# Side-chain changes in a minibinder against THEM4

The binder covers a surface of the acyl-coenzyme A thioesterase THEM4, from a Poribacteria bacterium, where the end of a helix lies beside β-strands and loops bearing charged residues.

Target sequence: MWVDNNNCFACGKKNPIGLRLDIQTVEVEHPDEDGAHLLVRTECTPPVHFQGWADVIHGGIISTLLDEVITYVALAHFGGPAVTAQLDIRFKQPAPVGSKLLVTGRPINCSRRLVQAMAQIKLEDGTVVAEATGKCLKAEGVL

Starting design, a helical minibinder of 74 residues: SLENYSEEDKKIIKEMRELLDEAREIAYELDSQKAKERVMAHQLLFMNAVKSSSEERKKVFERIKKLLAKLKAQ

This is the structural model for those sequences.
Amino acid sequence: MWVDNNNCFACGKKNPIGLRLDIQTVEVEHPDEDGAHLLVRTECTPPVHFQGWADVIHGGIISTLLDEVITYVALAHFGGPAVTAQLDIRFKQPAPVGSKLLVTGRPINCSRRLVQAMAQIKLEDGTVVAEATGKCLKAEGVL
Amino acid sequence: SLENYSEEDKKIIKEMRELLDEAREIAYELDSQKAKERVMAHQLLFMNAVKSSSEERKKVFERIKKLLAKLKAQ
Repeated sequence: MWVDNNNCFACGKKNPIGLRLDIQTVEVEHPDEDGAHLLVRTECTPPVHFQGWADVIHGGIISTLLDEVITYVALAHFGGPAVTAQLDIRFKQPAPVGSKLLVTGRPINCSRRLVQAMAQIKLEDGTVVAEATGKCLKAEGVL
Repeated sequence: SLENYSEEDKKIIKEMRELLDEAREIAYELDSQKAKERVMAHQLLFMNAVKSSSEERKKVFERIKKLLAKLKAQ
């Protein structure tokens, strides 16, 4: 049984050393609702204690951000817990500590037990820091 | 867990979850990616609303009811 106790390193509000991400969705408001696309997003400005090499955000933090938005796509699809089975990351540009990171995720393919999703991290100026694809499996539990 | 919620709040949360489960099944039956994504967006609204005020939860509940009605009309 997979349980959320609000101590997730990425989105948990009770985790004193976590990122405490606010995960949002983009909704397209149309009378017909045609053409709407799901986009999961958050933003984060990691301070110096999340660095890897001097003044550069640790790749593990970048990986955590990508995994979190991909996982949220899966949570949204299953209406319940999901576990990441595979995460394939391309690190494209280093991100300096203190940079505001814009993190997005979207579905690629969704079935009853498997979600494939993609994620991207950009700086405010549009520089792509990293991209990922992932596969999430449905898990037992209640959201 | 729901142990720290009022009985009224527990009821509305459970009802929202049930409506979303029904909506999700209809989206699968329609075999429509647009319908699935619309349900997914409302699932995320629900997840945030659980951690929010009772007033915010009621607003999201109304949106979920509207979603389900639209899906049933297709």

All structures are computed, and each change's effect is inferred from a model's assessment of the interface, not measured. Each mutant is made from and compared with the reference, the best design so far. Residues belong to the binder unless assigned to the target.

## 1. K36M

K36, in helix 2, only grazes target C110. Methionine is predicted to be beneficial and enters the reference. It packs against target H77, suggesting that this site prefers a nonpolar chain to a charge.

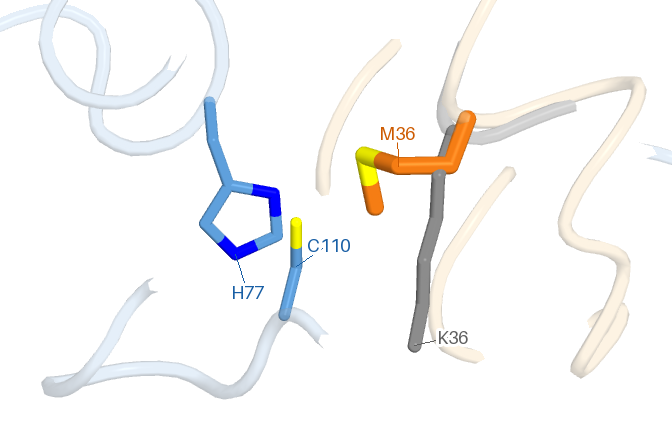
K36M near target H77 and C110, with the old side chain gray, the new one orange and target residues blue. In every panel, a dashed line is a polar contact in that particular model; only those that persist from model to model count as bonds in the text.

## 2. Q43N/E56A

Q43, in helix 2, rests on target A76 and G79; E56, in helix 3, has no lasting contact. Predicted binding is greatly reduced. N43 hydrogen-bonds to the backbone of target A76, while R24 loses its bond to that of target H77. That loss may contribute, but neither change is isolated.

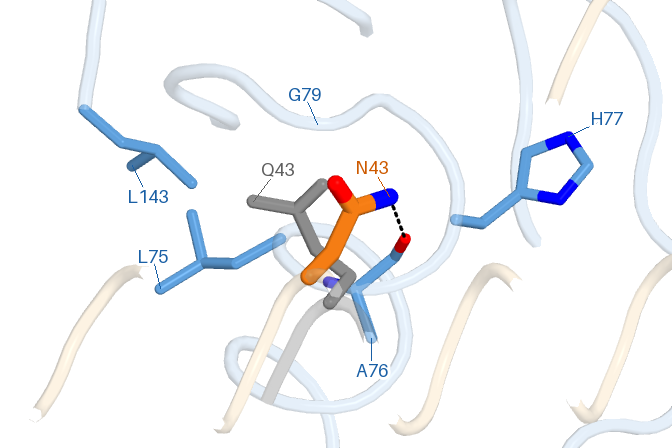
Q43N beside target A76, H77 and G79.

## 3. E37N

E37 packs against target L38 and P107 and hydrogen-bonds to the former's backbone. The change is predicted to be neutral and is not kept. N37 bonds instead to the backbone of target A36, perhaps offsetting the lost contacts.

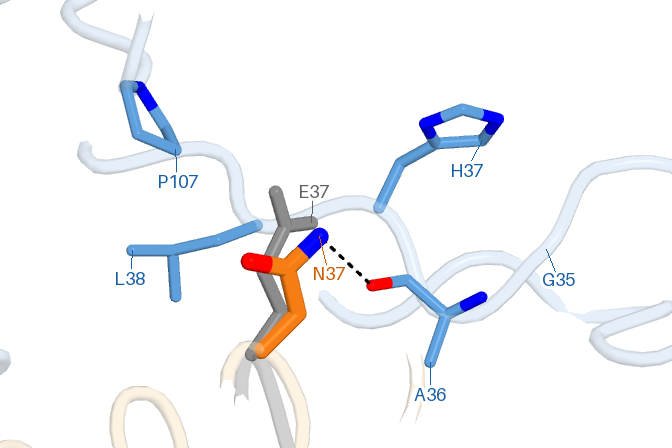
E37N with target A36, L38 and P107.

## 4. Q33N/M36K

Q33 brushes target P107, and M36 lies against target H77. The pair is expected to hurt. Neither replacement holds a steady contact, which fits a nonpolar preference at position 36, although Q33N may share the cost.

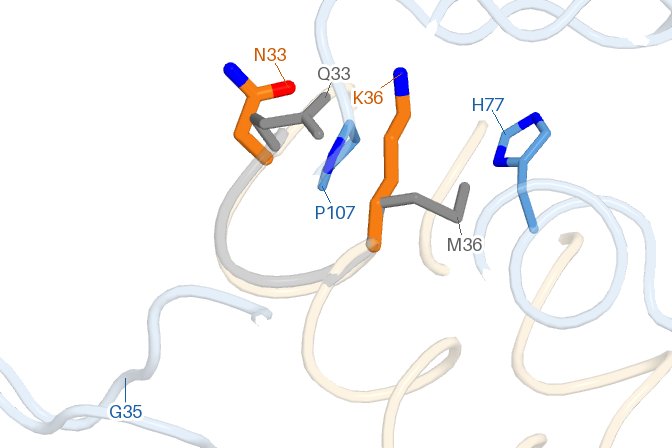
M36K and Q33N near target H77 and P107.

## 5. K34Q

K34 makes marginal contact with target G35 and H37. Predicted binding is unchanged, and lysine stays. Q34 finds no stable partner, while E37 gains packing against target H37; position 34 seems to contribute little here.

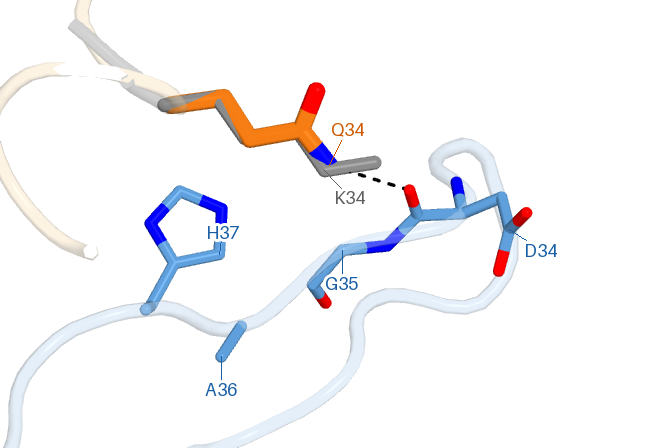
K34Q beside target G35 and H37.

## 6. R17K/E37Y

R17, in helix 1, touches target V142 and bonds to the backbone of target L143; E37 engages target L38 and P107. By the model, this mutant is more likely to bind, and it becomes the reference. Y37 keeps the packing without the backbone bond, while K17 merely skims target G79. An aromatic ring may suit the leucine and proline better than a carboxylate, though the two changes cannot be separated.

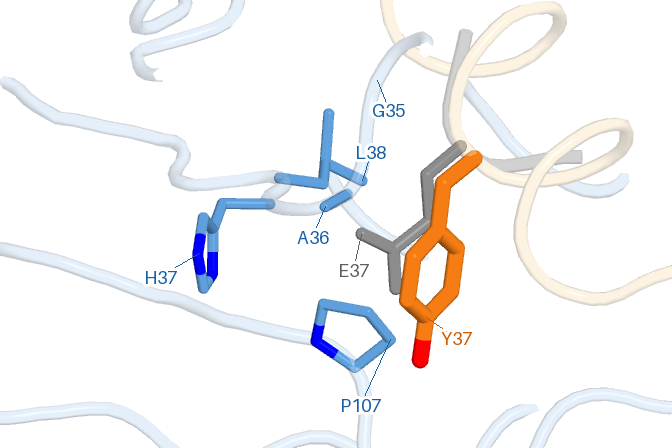
E37Y with target H37, L38 and P107.

## 7. M36I/A41L/R63M

M36 contacts target H77, whereas A41 scarcely reaches target T25 and L38, and R63 grazes target E27. Together the changes are predicted to be strongly deleterious. I36 loosens from target H77, L41 replaces Y37 against target L38, and N48 loses its bond to the backbone of target I23. Crowding by leucine, or β-branching within the helix, could be responsible.

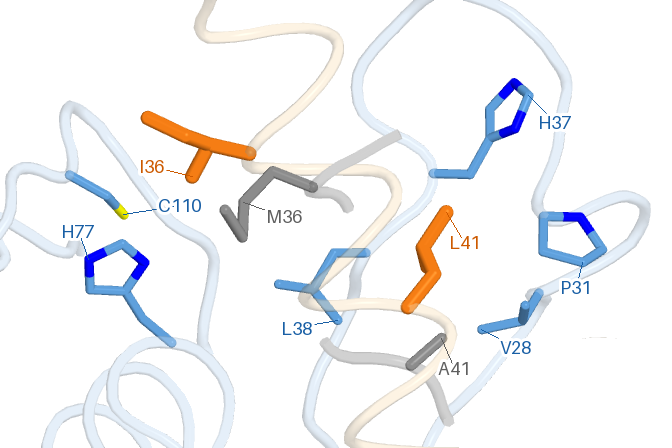
A41L and M36I among target L38, H77 and C110.

## 8. M36V/Q43K/R63D

M36 and Q43 cover the target's helix end at A76, H77 and G79, while R63 lightly touches target E27. The mutant is far less likely to bind, by the model. It cannot be placed reliably, so no contacts explain the result.

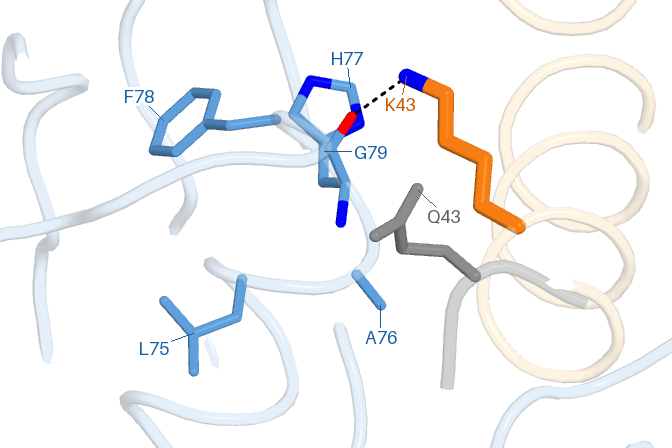
Q43K near target A76 and G79.

## 9. M40Y/A41V/Q43S

M40 sits on target L38, A76 and H77, A41 just reaches target T25 and L38, and Q43 meets target A76 and G79. Predicted binding is improved, and all three changes are carried forward.

In a shifted pose, Y40 spans target V73, A76, H77 and P107, V41 packs against target L38, and S43 hydrogen-bonds to the backbone of target A76. R24 gains a bond to the backbone of target F78, and Q33 one to target N109. The broad ring plausibly fills the space between helix and strand, but the credit belongs to the set.

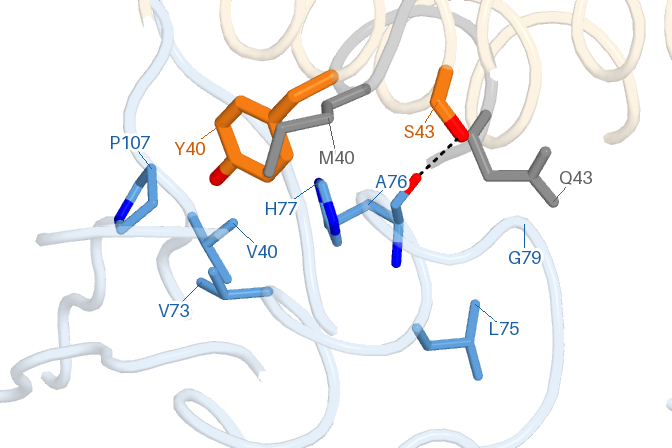
M40Y and Q43S with target V73, A76, H77 and P107.

## 10. Y40K/N48R

Y40 bridges the target's helix and its P107, and N48 hydrogen-bonds to target T25. These changes are expected to hurt badly. The binder moves: R48 pairs with target D22, but K40 misses target V73 and P107, and Y28 stops packing against target H77 and S111. Placing a charge in a largely nonpolar site is one likely cost.

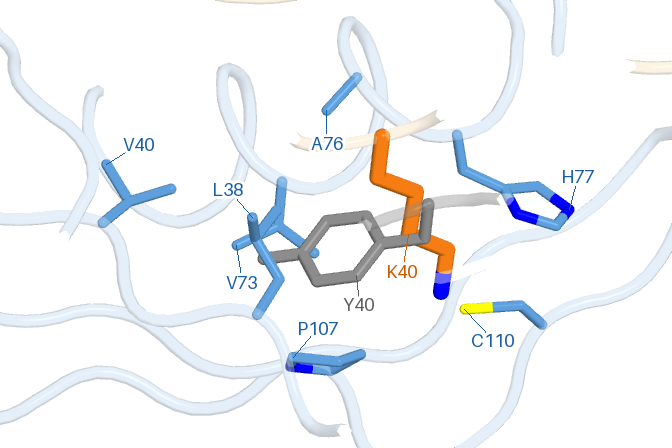
Y40K among target V73, A76, H77 and P107.

## 11. E25M/L44V

E25 forms a salt bridge with target R112, while L44 nestles among target T25, L38, V40, Y72 and A76. Predicted binding is reduced. Methionine cannot keep the bridge, and the shorter V44 no longer reaches target V40 or A76. Either loss could account for the decline.

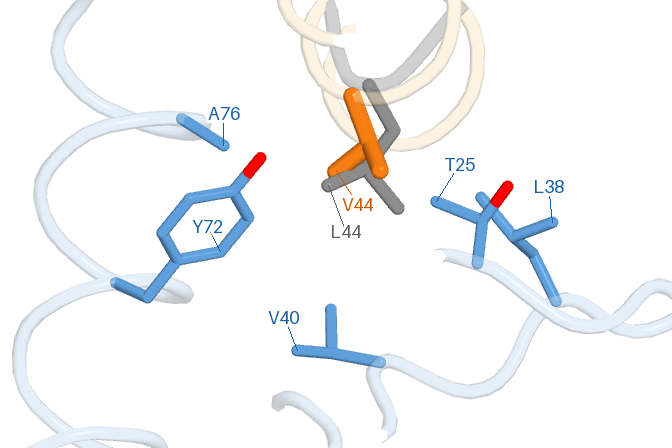
L44V with target T25, L38, V40, Y72 and A76.

## 12. Q33V/N48T

Q33 hydrogen-bonds to target N109 and the backbone of target C110, and N48 to target T25. Replacing both is predicted to be very harmful. No dependable binding mode emerges; the two amides may have secured opposite ends of helix 2.

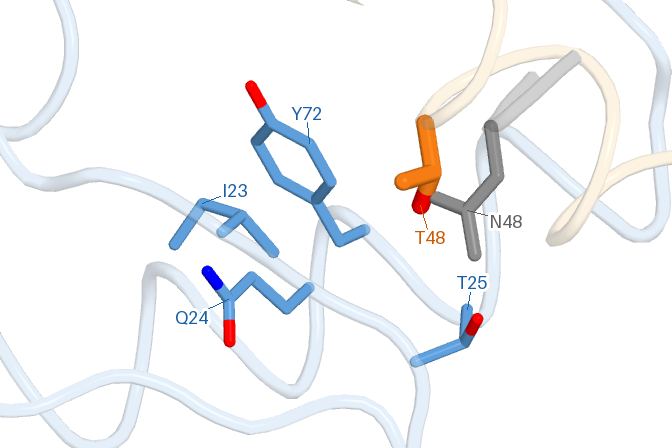
N48T near target I23 and T25.

## 13. Y28K

Y28, in helix 1, hydrogen-bonds to target H77 and lies against target H77, S111 and R112. With lysine, predicted binding is sharply reduced. The binder's placement becomes uncertain, probably because the ring's packing is lost and a positive charge arrives beside target R112.

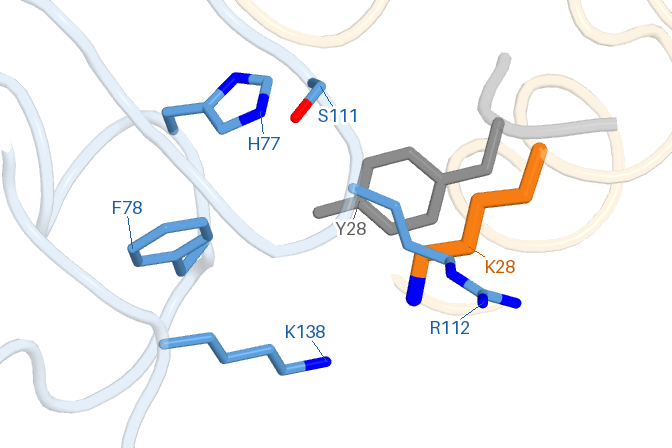
Y28K beside target H77, S111 and R112.

## 14. M36L

M36 now packs against target H77 and C110. Leucine is predicted to be harmless, but is not adopted. It touches both only lightly, suggesting that nonpolar character matters more here than close packing.

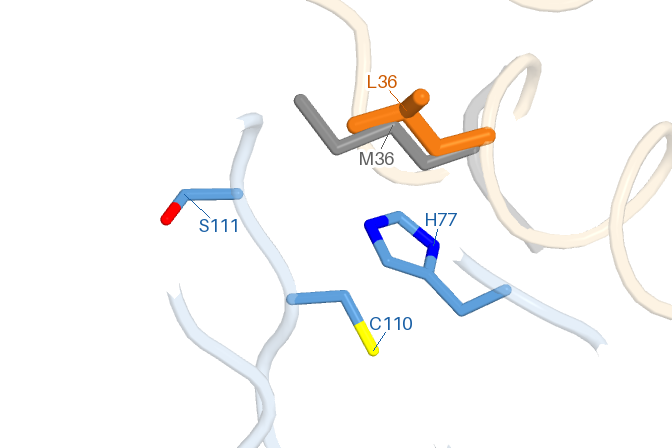
M36L near target H77 and C110.

## 15. K51R

K51 makes a salt bridge with target D22. The change is predicted to be neutral, leaving the reference as it is. Arginine preserves the bridge and adds a bond to the backbone of target I23, so the shared charge appears sufficient.

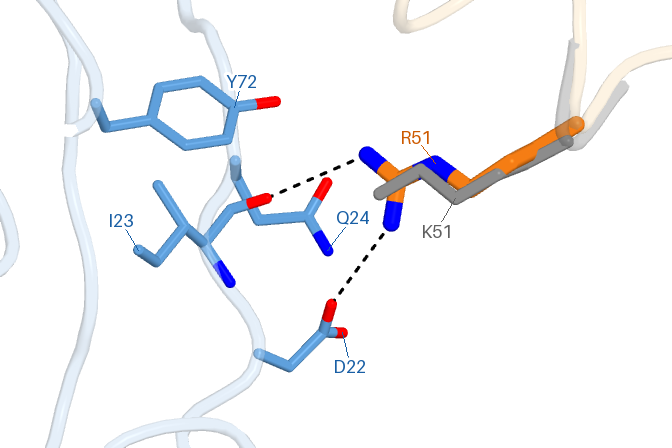
K51R with target D22 and I23.

## 16. R38K

R38 pairs with D34 in an acidic target loop. Lysine leaves predicted binding unchanged, and arginine is retained. The salt bridge survives, implying that either cation serves.

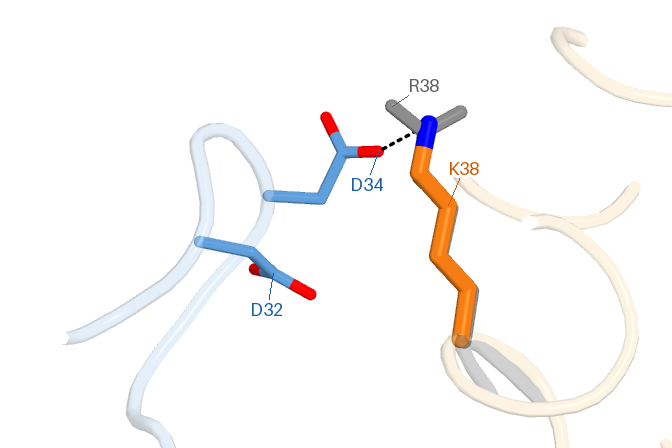
R38K beside target D32 and D34.

## 17. R24T/Y28E/K34Y

R24 bonds to the target backbone at H77 and F78, Y28 lies against target H77, S111 and R112, and K34 pairs with target E33. The model makes this mutant much less likely to bind. It yields no trustworthy arrangement; losing Y28 might suffice, but all three changes remove side chains that made contacts.

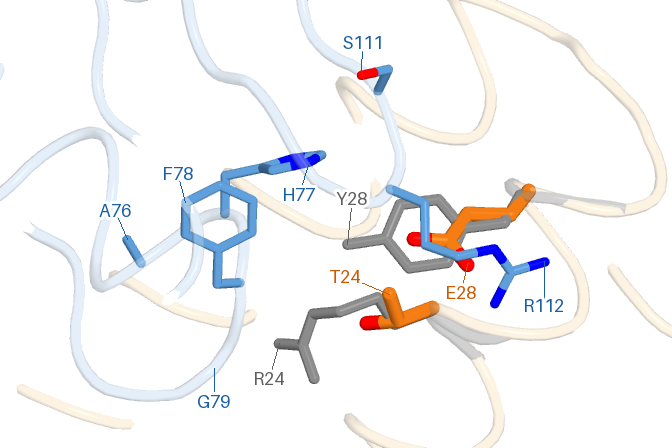
Y28E and R24T, laid onto the reference pose, near target H77, F78 and R112.

## 18. R24K

Besides its two backbone bonds, R24 packs against target F78. Lysine is predicted to be strongly deleterious. K24 keeps both bonds but leans on target H77 instead, while S43 loses target A76 and M36 loses target C110. Arginine's flat guanidinium group may help seat the binder, though these differences only partly explain so large an effect.

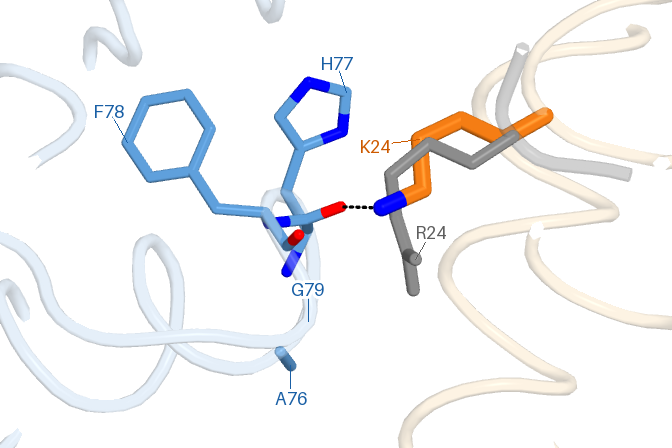
R24K with target A76, H77 and F78.

## The final design and what the target favors

The best design is mutant 9, which carries R17K/K36M/E37Y/M40Y/A41V/Q43S. Its interface is modelled with confidence, and predicted binding is greatly improved over the start.

Final sequence: SLENYSEEDKKIIKEMKELLDEAREIAYELDSQKAMYRVYVHSLLFMNAVKSSSEERKKVFERIKKLLAKLKAQ

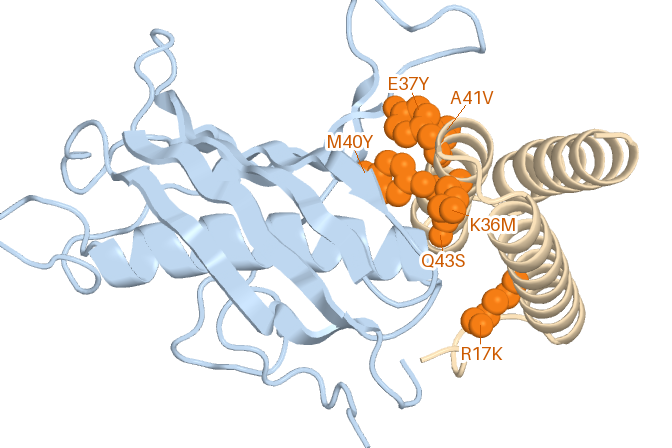
The final complex, with the target pale blue, the binder pale orange and side chains that differ from the start as orange spheres.

The predictions favor a binder that encloses the target's helix end around A76, H77 and F78. The clearest requirements lie in helix 1: arginine at 24, bonding to the target backbone, and tyrosine at 28, against target H77 and R112. Lysine substitutes for neither.

Along helix 2, they favor a nonpolar chain such as methionine or leucine at 36. Evidence from combined changes also supports aromatic rings at 37 and 40 near target P107, valine at 41, serine at 43 and a leucine's reach at 44.

Around this core, the favored design keeps hydrogen-bonding amides at 33 and 48, an acid at 25 facing target R112, and either lysine or arginine at 38 and 51 facing target aspartates. The predictions argue against lysine at 36 or 40 and against removing both amides at once.